Designing a minibinder against a DUF3887 domain-containing protein

An arginine, flanked by a lysine and an isoleucine, projects from an exposed strand of the target, a DUF3887 domain-containing protein from Pontibacter arcticus. The starting design, a 64-residue minibinder, lays its first strand alongside this one and rests its first helix against the target's N-terminal helix.

Target sequence: MAVLLHGALQGSDFSLLQPYIPTKQVYDKLMQLGNAPVRESLLLYLPDQIQNDFQKDFSQLLKDGALLEMNWAEAKIKRITADTALVKNTTIIPVKLEIAAYGLPPVPITFNVIRLDGKYYYLGPLQIPNKDLNTPQQKF

Starting design: MSEEQRRLEELLELALRIVEETKAGRFELDPDDNGNATLYTPKYIYYFRFEDGKVVARERPRNQ

Backbone model:
């Protein structure tokens, strides 16, 4: 999932991610099969909007990176961090991806993944976690 | 897919297997410029490198 996202960012190609974004049918299965904590987390998503929202997040992420002078085509993964021990059906996994172009500080990107029947799916929000980096303002 | 991306996917798959088997709960994977990587878990550090197209891992307990 993190490597696929990196490839999509390098090529500005959201279509690489689309097969791995939950459809309404996948969301409904996750709600049916998930335990209570997982179902509670999934209620934060609107099933008819998940793909559209993730695509908007991807587009905004490309813009935010450009404002930070990121060269996505030349950027490399510097660190992948995940916060779960077990990969089971309906497990939500927070992921942090740190990407840097040569000579620039790494840019942090966060997203979630969830597993259903041996497949992984993206969940939002897909973002640079510091919102102040989304505005091209002078430091102080 | 590039060879660099394929190598990183292989290292990430190995990292996820180790995390699952050890029940680490959290991990950090740091690729380097040579196509190798370091996996940090709460109790152990794993040094991954490719030797003759195969991944070799070395394990070290964390200090503190």
């Amino acid at each position: 999932m993190a490597v696929l996202l990196h490839g999509a960012l390098q090529g500005s190609d959201f279509s690489l991610l689309q097969p791995y974004i939950p459809t309404k049918q996948v969301y409904d299965k996750l709600m049916q099969l998930g335990n209570a904590p997982v179902r509670e987390s999934l209620l934060l998503y609107l099933p008819d909007q998940i793909q559209n929202d993730f695509q908007k997040d991807f587009s905004q992420l490309l813009k935010d990176g450009a404002l930070l002078e990121m060269n996505w085509a030349e950027a490399k993964i510097k660190r992948i961090t995940a916060d779960t021990a077990l990969v089971k059906n309906t497990t939500i996994i927070p992921v942090k991806l740190e990407i840097a172009a040569y000579g620039l500080p790494p840019v942090p990107i966060t997203f979630n993944v969830i597993r259903l029947d041996g497949k992984y799916y993206y969940l939002g929000p897909l973002q640079i976690p510091n919102k102040d980096l989304n505005t091209p303002q002078q430091k102080f | 897919m590039s060879e660099e991306q394929r190598r990183l996917e292989e290292l990430l798959e190995l990292a996820l297997r180790i995390v699952e088997e050890t029940k680490a709960g959290r991990f950090e994977l740091d690729p380097d410029d040579n196509g190798n990587a370091t996996l940090y878990t709460p109790k152990y550090i794993y040094y991954f490198r490719f030797e003759d197209g195969k991944v070799v891992a070395r394990e070290r307990p964390r200090n503190q």

All structures and outcomes here are computed, so a prediction rather than an experiment decides each comparison. Each round makes substitutions in the template, the best binder so far.

Round 1 makes R26->P in the binder's strand, where arginine only grazes target T81 through T84. Predicted binding is about flat against the template, which keeps R26. Proline rests on target D83, and the long arginine side chain seems to contribute little.

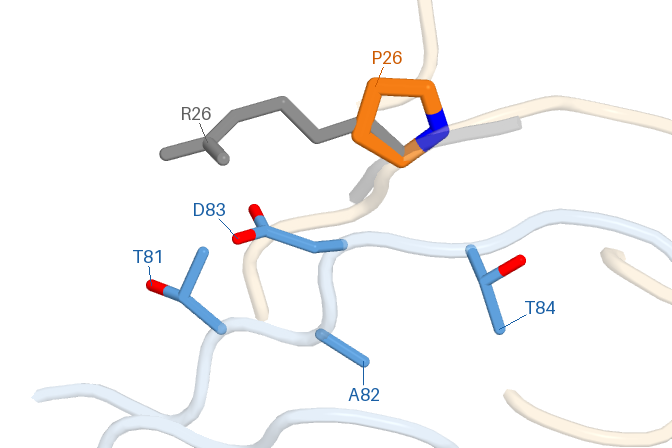
R26->P beside target T81, A82, D83 and T84, with the old side chain gray, the new one orange and target residues blue. Only one of the repeated predictions is pictured each time, with dashes for its possible hydrogen bonds; only those that persist from model to model count as bonds in the text.

Round 2 makes A24->T + E28->P + L29->A. Loop residue A24 has no lasting contact, E28 forms a salt bridge with target R79, and L29 meets target I80 through both packing and a backbone hydrogen bond. By the model's reckoning, the variant is a weaker binder than the template, and its placement is uncertain. Proline may distort the strand while alanine removes hydrophobic surface, but the effects cannot be separated.

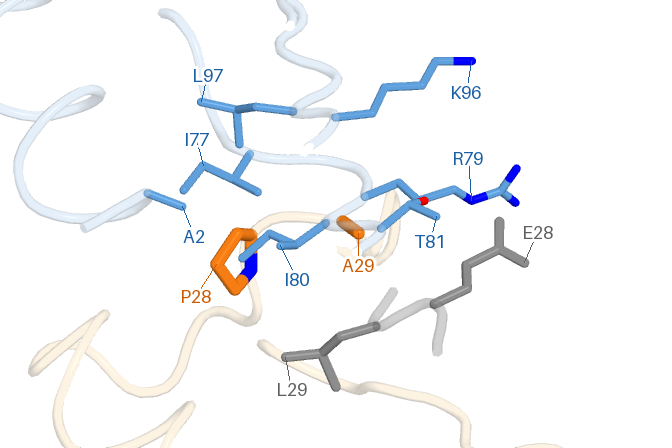
E28->P + L29->A overlaid on the template's pose, near target I77, R79, I80 and T81.

Round 3 makes G25->Q + L29->W, replacing residues whose backbones pair with target T84 and I80, respectively. The prediction places the variant below the template, with no reliable bound arrangement. Tryptophan may be too bulky beside target I80, though the loop substitution could also matter.

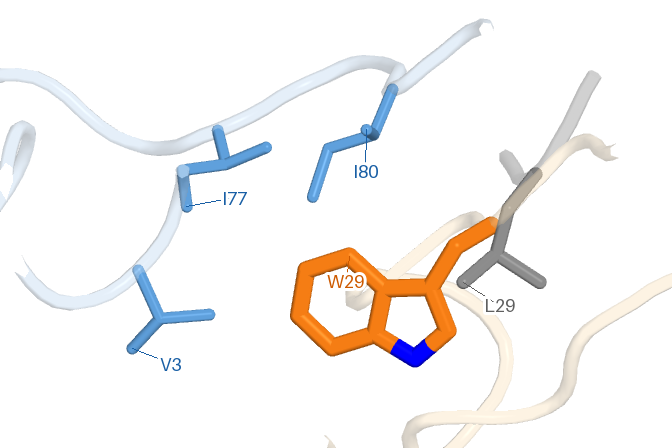
L29->W with target V3, I77 and I80.

Round 4 makes E28->F, exchanging a salt bridge partner of target R79 for an aromatic ring. Introduced into the template, it produces essentially no change in predicted binding and is not kept. The ring lies against target R79 and T81, suggesting that packing can stand in for charge pairing here.

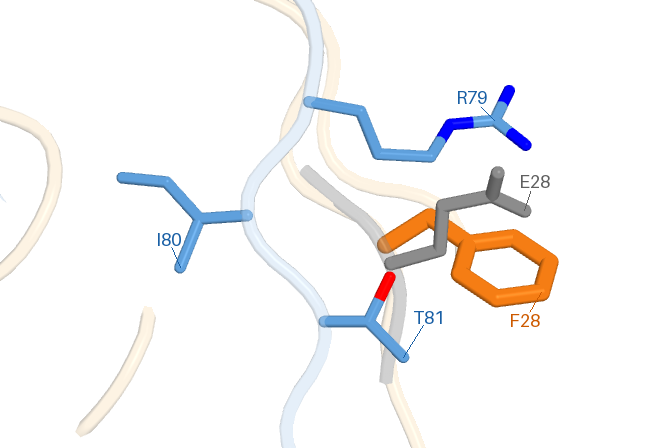
E28->F with target R79, I80 and T81.

Round 5 makes L8->G + E20->Q + K23->L. In the helix, L8 touches target V3 and I77 and E20 brushes target V87, while loop residue K23 has no regular partner. The variant is expected to attach less firmly than the template, and the model cannot place it with confidence. Glycine is a plausible cause, since it removes a packing side chain and tends to destabilize helices.

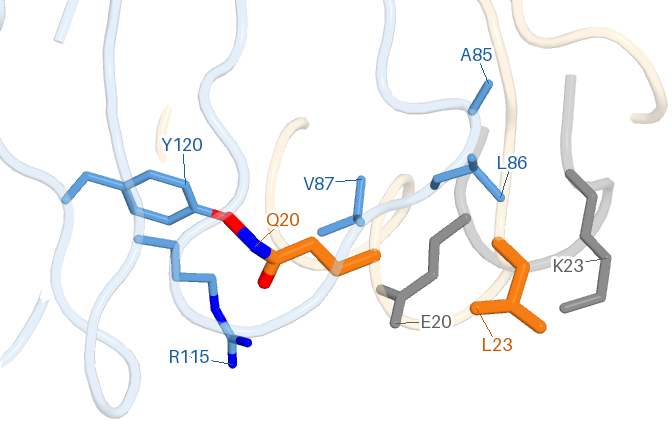
E20->Q + K23->L near target V87, R115 and Y120.

Round 6 makes E4->L near the start of the helix, where glutamate forms a salt bridge with target K76. Computed binding is down against the template, and the new contacts are unclear. The lost negative charge may matter, either for attraction to this basic patch or for stabilizing the helix's N-terminal end.

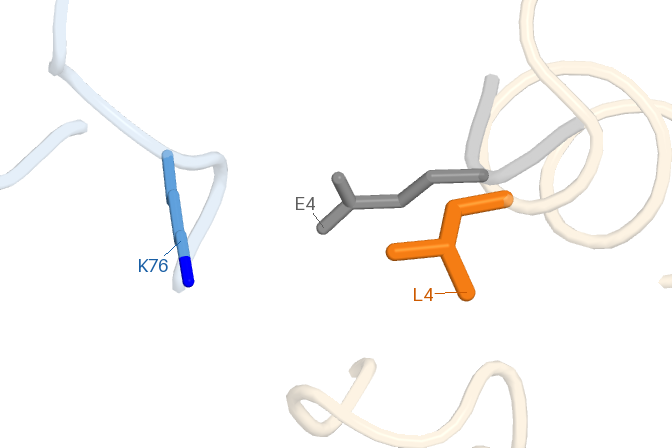
E4->L with target K76.

Round 7 makes E4->H + E28->D, altering the salt bridge partners of target K76 and R79. The model rates this variant a weaker binder than the template and offers no dependable complex. Position 4 again loses its charge, and aspartate is generally a poor strand former, so either substitution could contribute.

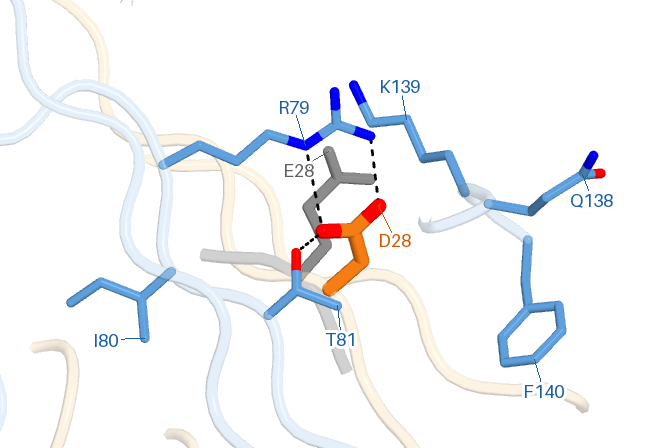
E28->D near target R79, I80 and T81.

Round 8 makes F27->V in the strand, where phenylalanine covers target A82 and pairs with its backbone. The calculation puts the variant below the template and leaves its position in doubt. Valine suits strands and can make the same backbone bonds, so the loss probably reflects its smaller packing surface.

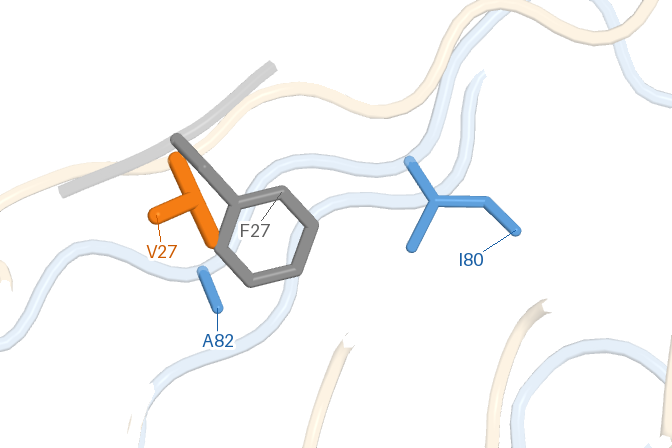
F27->V with target I80 and A82.

Round 9 makes D33->Y in the loop after the strand, where aspartate pairs with the charge of target K78. In the template, this substitution produces a loss in predicted binding. No trustworthy pose emerges, but tyrosine cannot form the salt bridge, which may help secure this end of the strand.

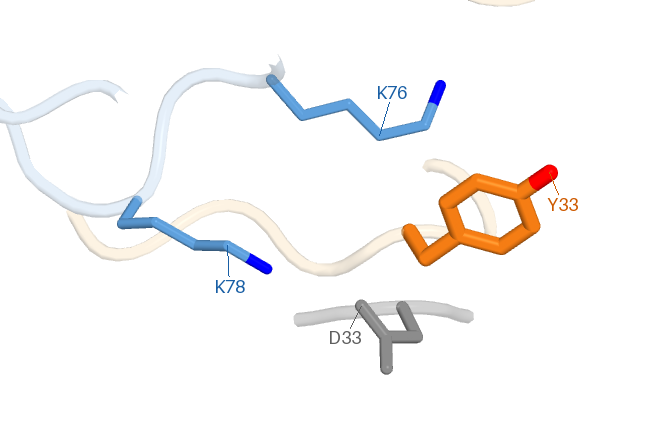
D33->Y with target K76 and K78.

Round 10 makes K23->N + R26->E + P31->E. K23 has no consistent contact, R26 skims the target's strand, and P31 sits against target I77. Carrying these substitutions, the binder is predicted to attach less firmly than the template, in no well-defined orientation. A charge beside the target's hydrophobic I77 is one possible cause.

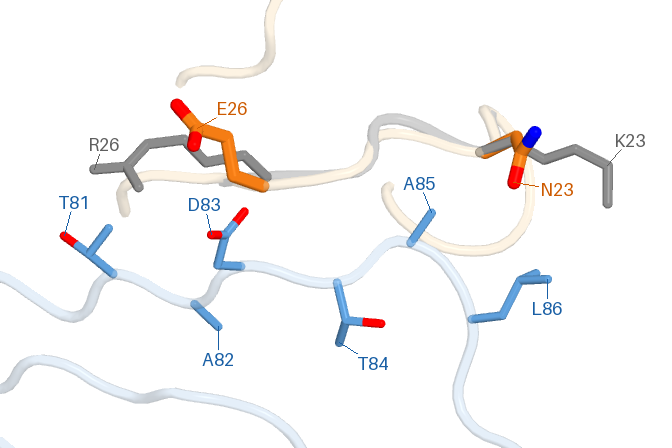
R26->E + K23->N overlaid on the template's pose, beside target T81 through L86.

Round 11 makes L8->I + G25->S + L29->Q. The leucines pack against target V3, I77 and I80, and G25 bonds to the backbone of target T84. Modelled binding is far down against the template, with no credible docking. Polar glutamine probably suits the hydrophobic patch poorly, and beta-branched isoleucine may add a cost in the helix.

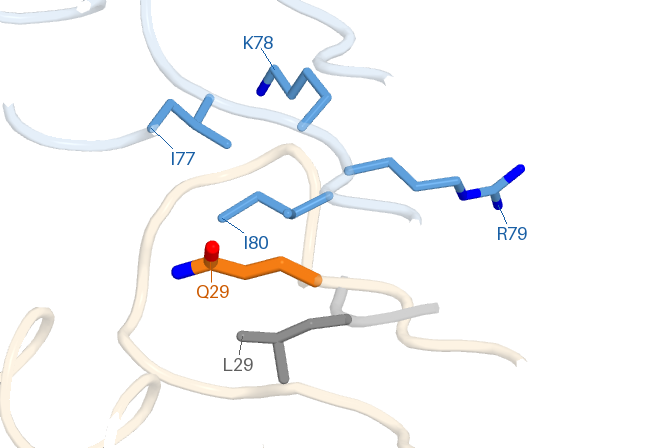
L29->Q overlaid on the template's pose, beside target I77 through I80.

Round 12 makes A24->K + F27->L + P31->E. A24 lacks a steady partner, whereas F27 and P31 rest on target A82 and I77. By the model's estimate, the variant binds more weakly than the template, and its contacts remain unresolved. A smaller residue at 27 and glutamate at 31 both echo earlier losses, although neither is isolated here.

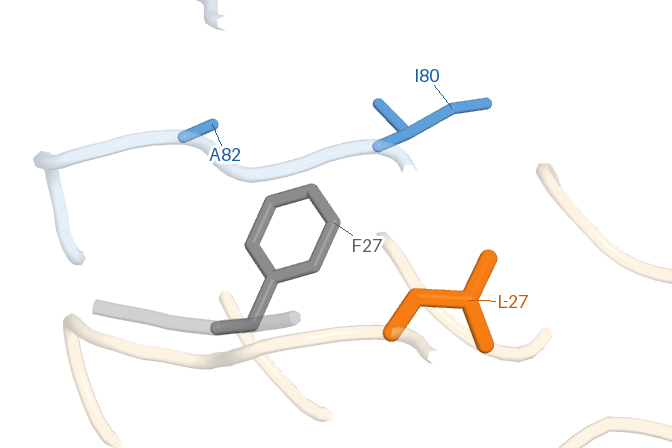
F27->L overlaid on the template's pose, with target I80 and A82.

Round 13 makes L8->M + A24->L + R26->Q. Of the old residues, only L8 makes substantial contact, with target V3 and I77. The prediction ranks the variant below the template. The modelled complex is too uncertain for its contacts to explain why.

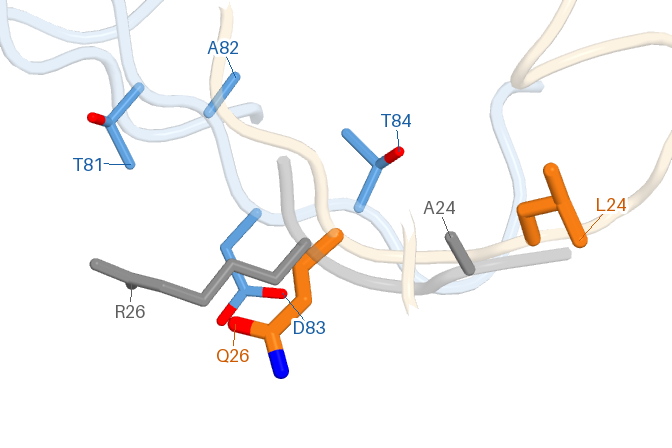
R26->Q + A24->L beside target T81 through T84.

Round 14 makes E28->Q, neutralizing the glutamate that packs and pairs with target R79. The substitution produces a gain in predicted binding, and the variant becomes the template. Glutamine still lies against target R79, without the salt bridge. Since the binder's D30 already pairs with that arginine, a second acid may not repay the cost of shedding its water.

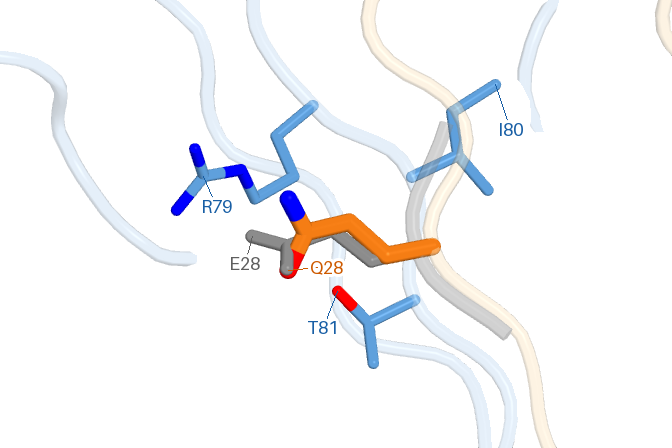
E28->Q with target R79, I80 and T81.

Round 15 makes Q5->L + Q28->E. Helix residue Q5 hydrogen bonds to target Q10, and Q28 leans on target R79. With this pair, the binder is expected to hold less firmly than the template, so both glutamines stay. L5 touches target V3, while E28 packs against target R79 and T81 and regains the salt bridge. Reversing the previous gain may be explanation enough, leaving the effect of leucine unknown.

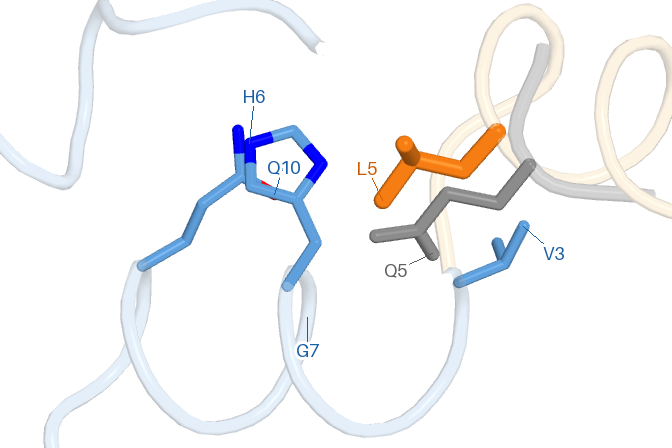
Q5->L with target V3, H6, G7 and Q10.

Round 16 makes L12->E + G25->P + P31->I. Helix residue L12 touches target I80, G25 bonds to the backbone of target T84 and A85, and P31 contacts target I77 and K78. Predicted binding is far up against the template, and all three substitutions are carried forward.

E12 now hydrogen bonds to the backbone of target M1, A2 and V3 and packs against that valine. A helix's first turn has unpaired amide groups, so the glutamate probably acts as a cap. I31 retains contact with target I77 and adds a backbone bond to target K78, plausibly through the amide hydrogen that proline lacks. P25 keeps glycine's bonds and may stiffen the loop. Elsewhere, E20 gains a hydrogen bond to target Y120, A24 gains one to target T84, and Q5 switches from target Q10 to the backbone of target V3. L8 and D30 stop packing against target I77 and R79, respectively. No single substitution can be given the credit.

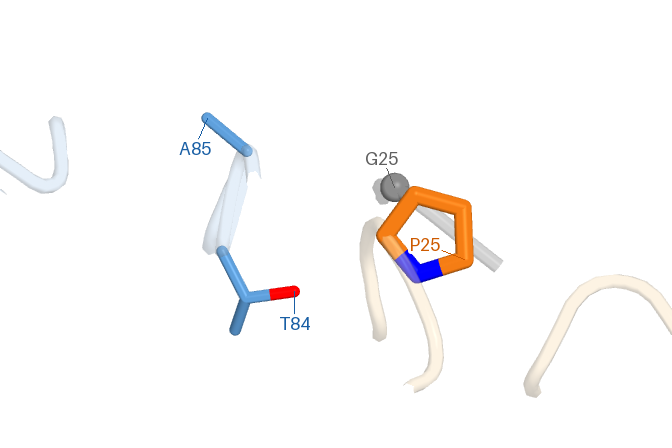
G25->P with target T84 and A85.

Round 17 makes E4->D + E9->F in the helix, where E4 packs and pairs with target K76 and E9 touches target V3. The model judges the variant a stronger binder than the template, which it replaces. F9 covers target V3 and L4, a likely better match for that nonpolar surface, although its effect is not isolated. D4 keeps the negative charge but has no persistent contact, so the salt bridge itself appears dispensable.

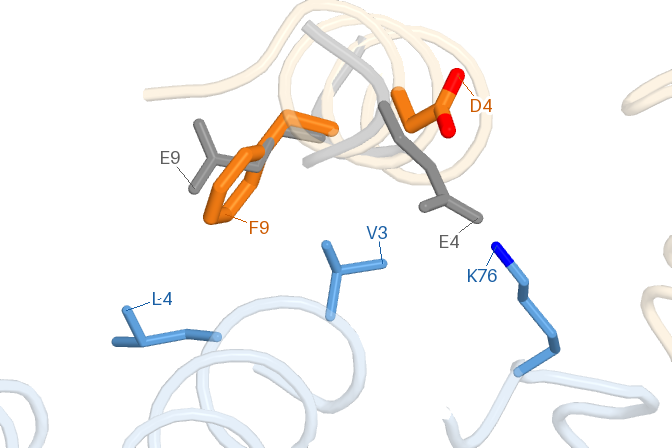
E9->F + E4->D with target V3, L4 and K76.

The best design overall carries E4->D + E9->F + L12->E + G25->P + E28->Q + P31->I. It is predicted to bind far better than the starting design, with a confidently modelled interface.

Final design: MSEDQRRLFELEELALRIVEETKAPRFQLDIDDNGNATLYTPKYIYYFRFEDGKVVARERPRNQ

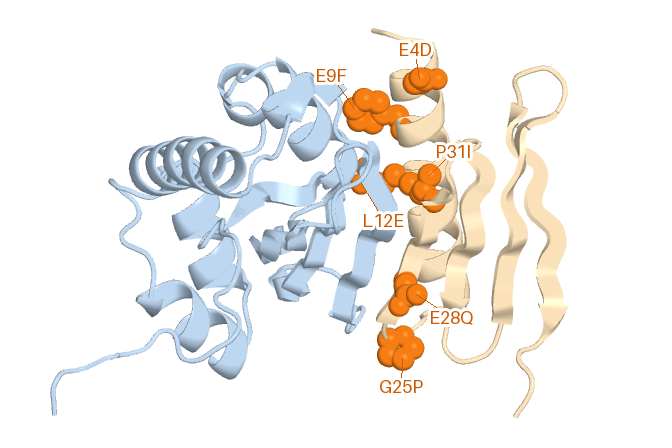
The final complex, with the target pale blue, the binder pale orange and side chains that differ from the start as orange spheres.

Against this target, the predictions favor a binder strand and adjoining loop that pair with the backbone of target K78, I80, A82 and T84. The strand's hydrophobic face uses a large aromatic at 27, leucine at 29 and isoleucine at 31, with proline accommodated at 25. Acids at binder positions 30 and 33 meet target R79 and K78, while neutral glutamine is preferred at 28. On the binder's helix, the favored combination puts hydrophobic side chains at 8 and 9 over target V3 and L4, glutamate at 12 against the target's N-terminal backbone, and glutamate at 20 beside target R115 and Y120.

The predictions disfavor shrinking binder F27 or removing the negative charge at 4 or 33. Replacing L8 or L29, or putting glutamate at 31, also accompanies weaker predicted binding, though that evidence comes only from combined substitutions.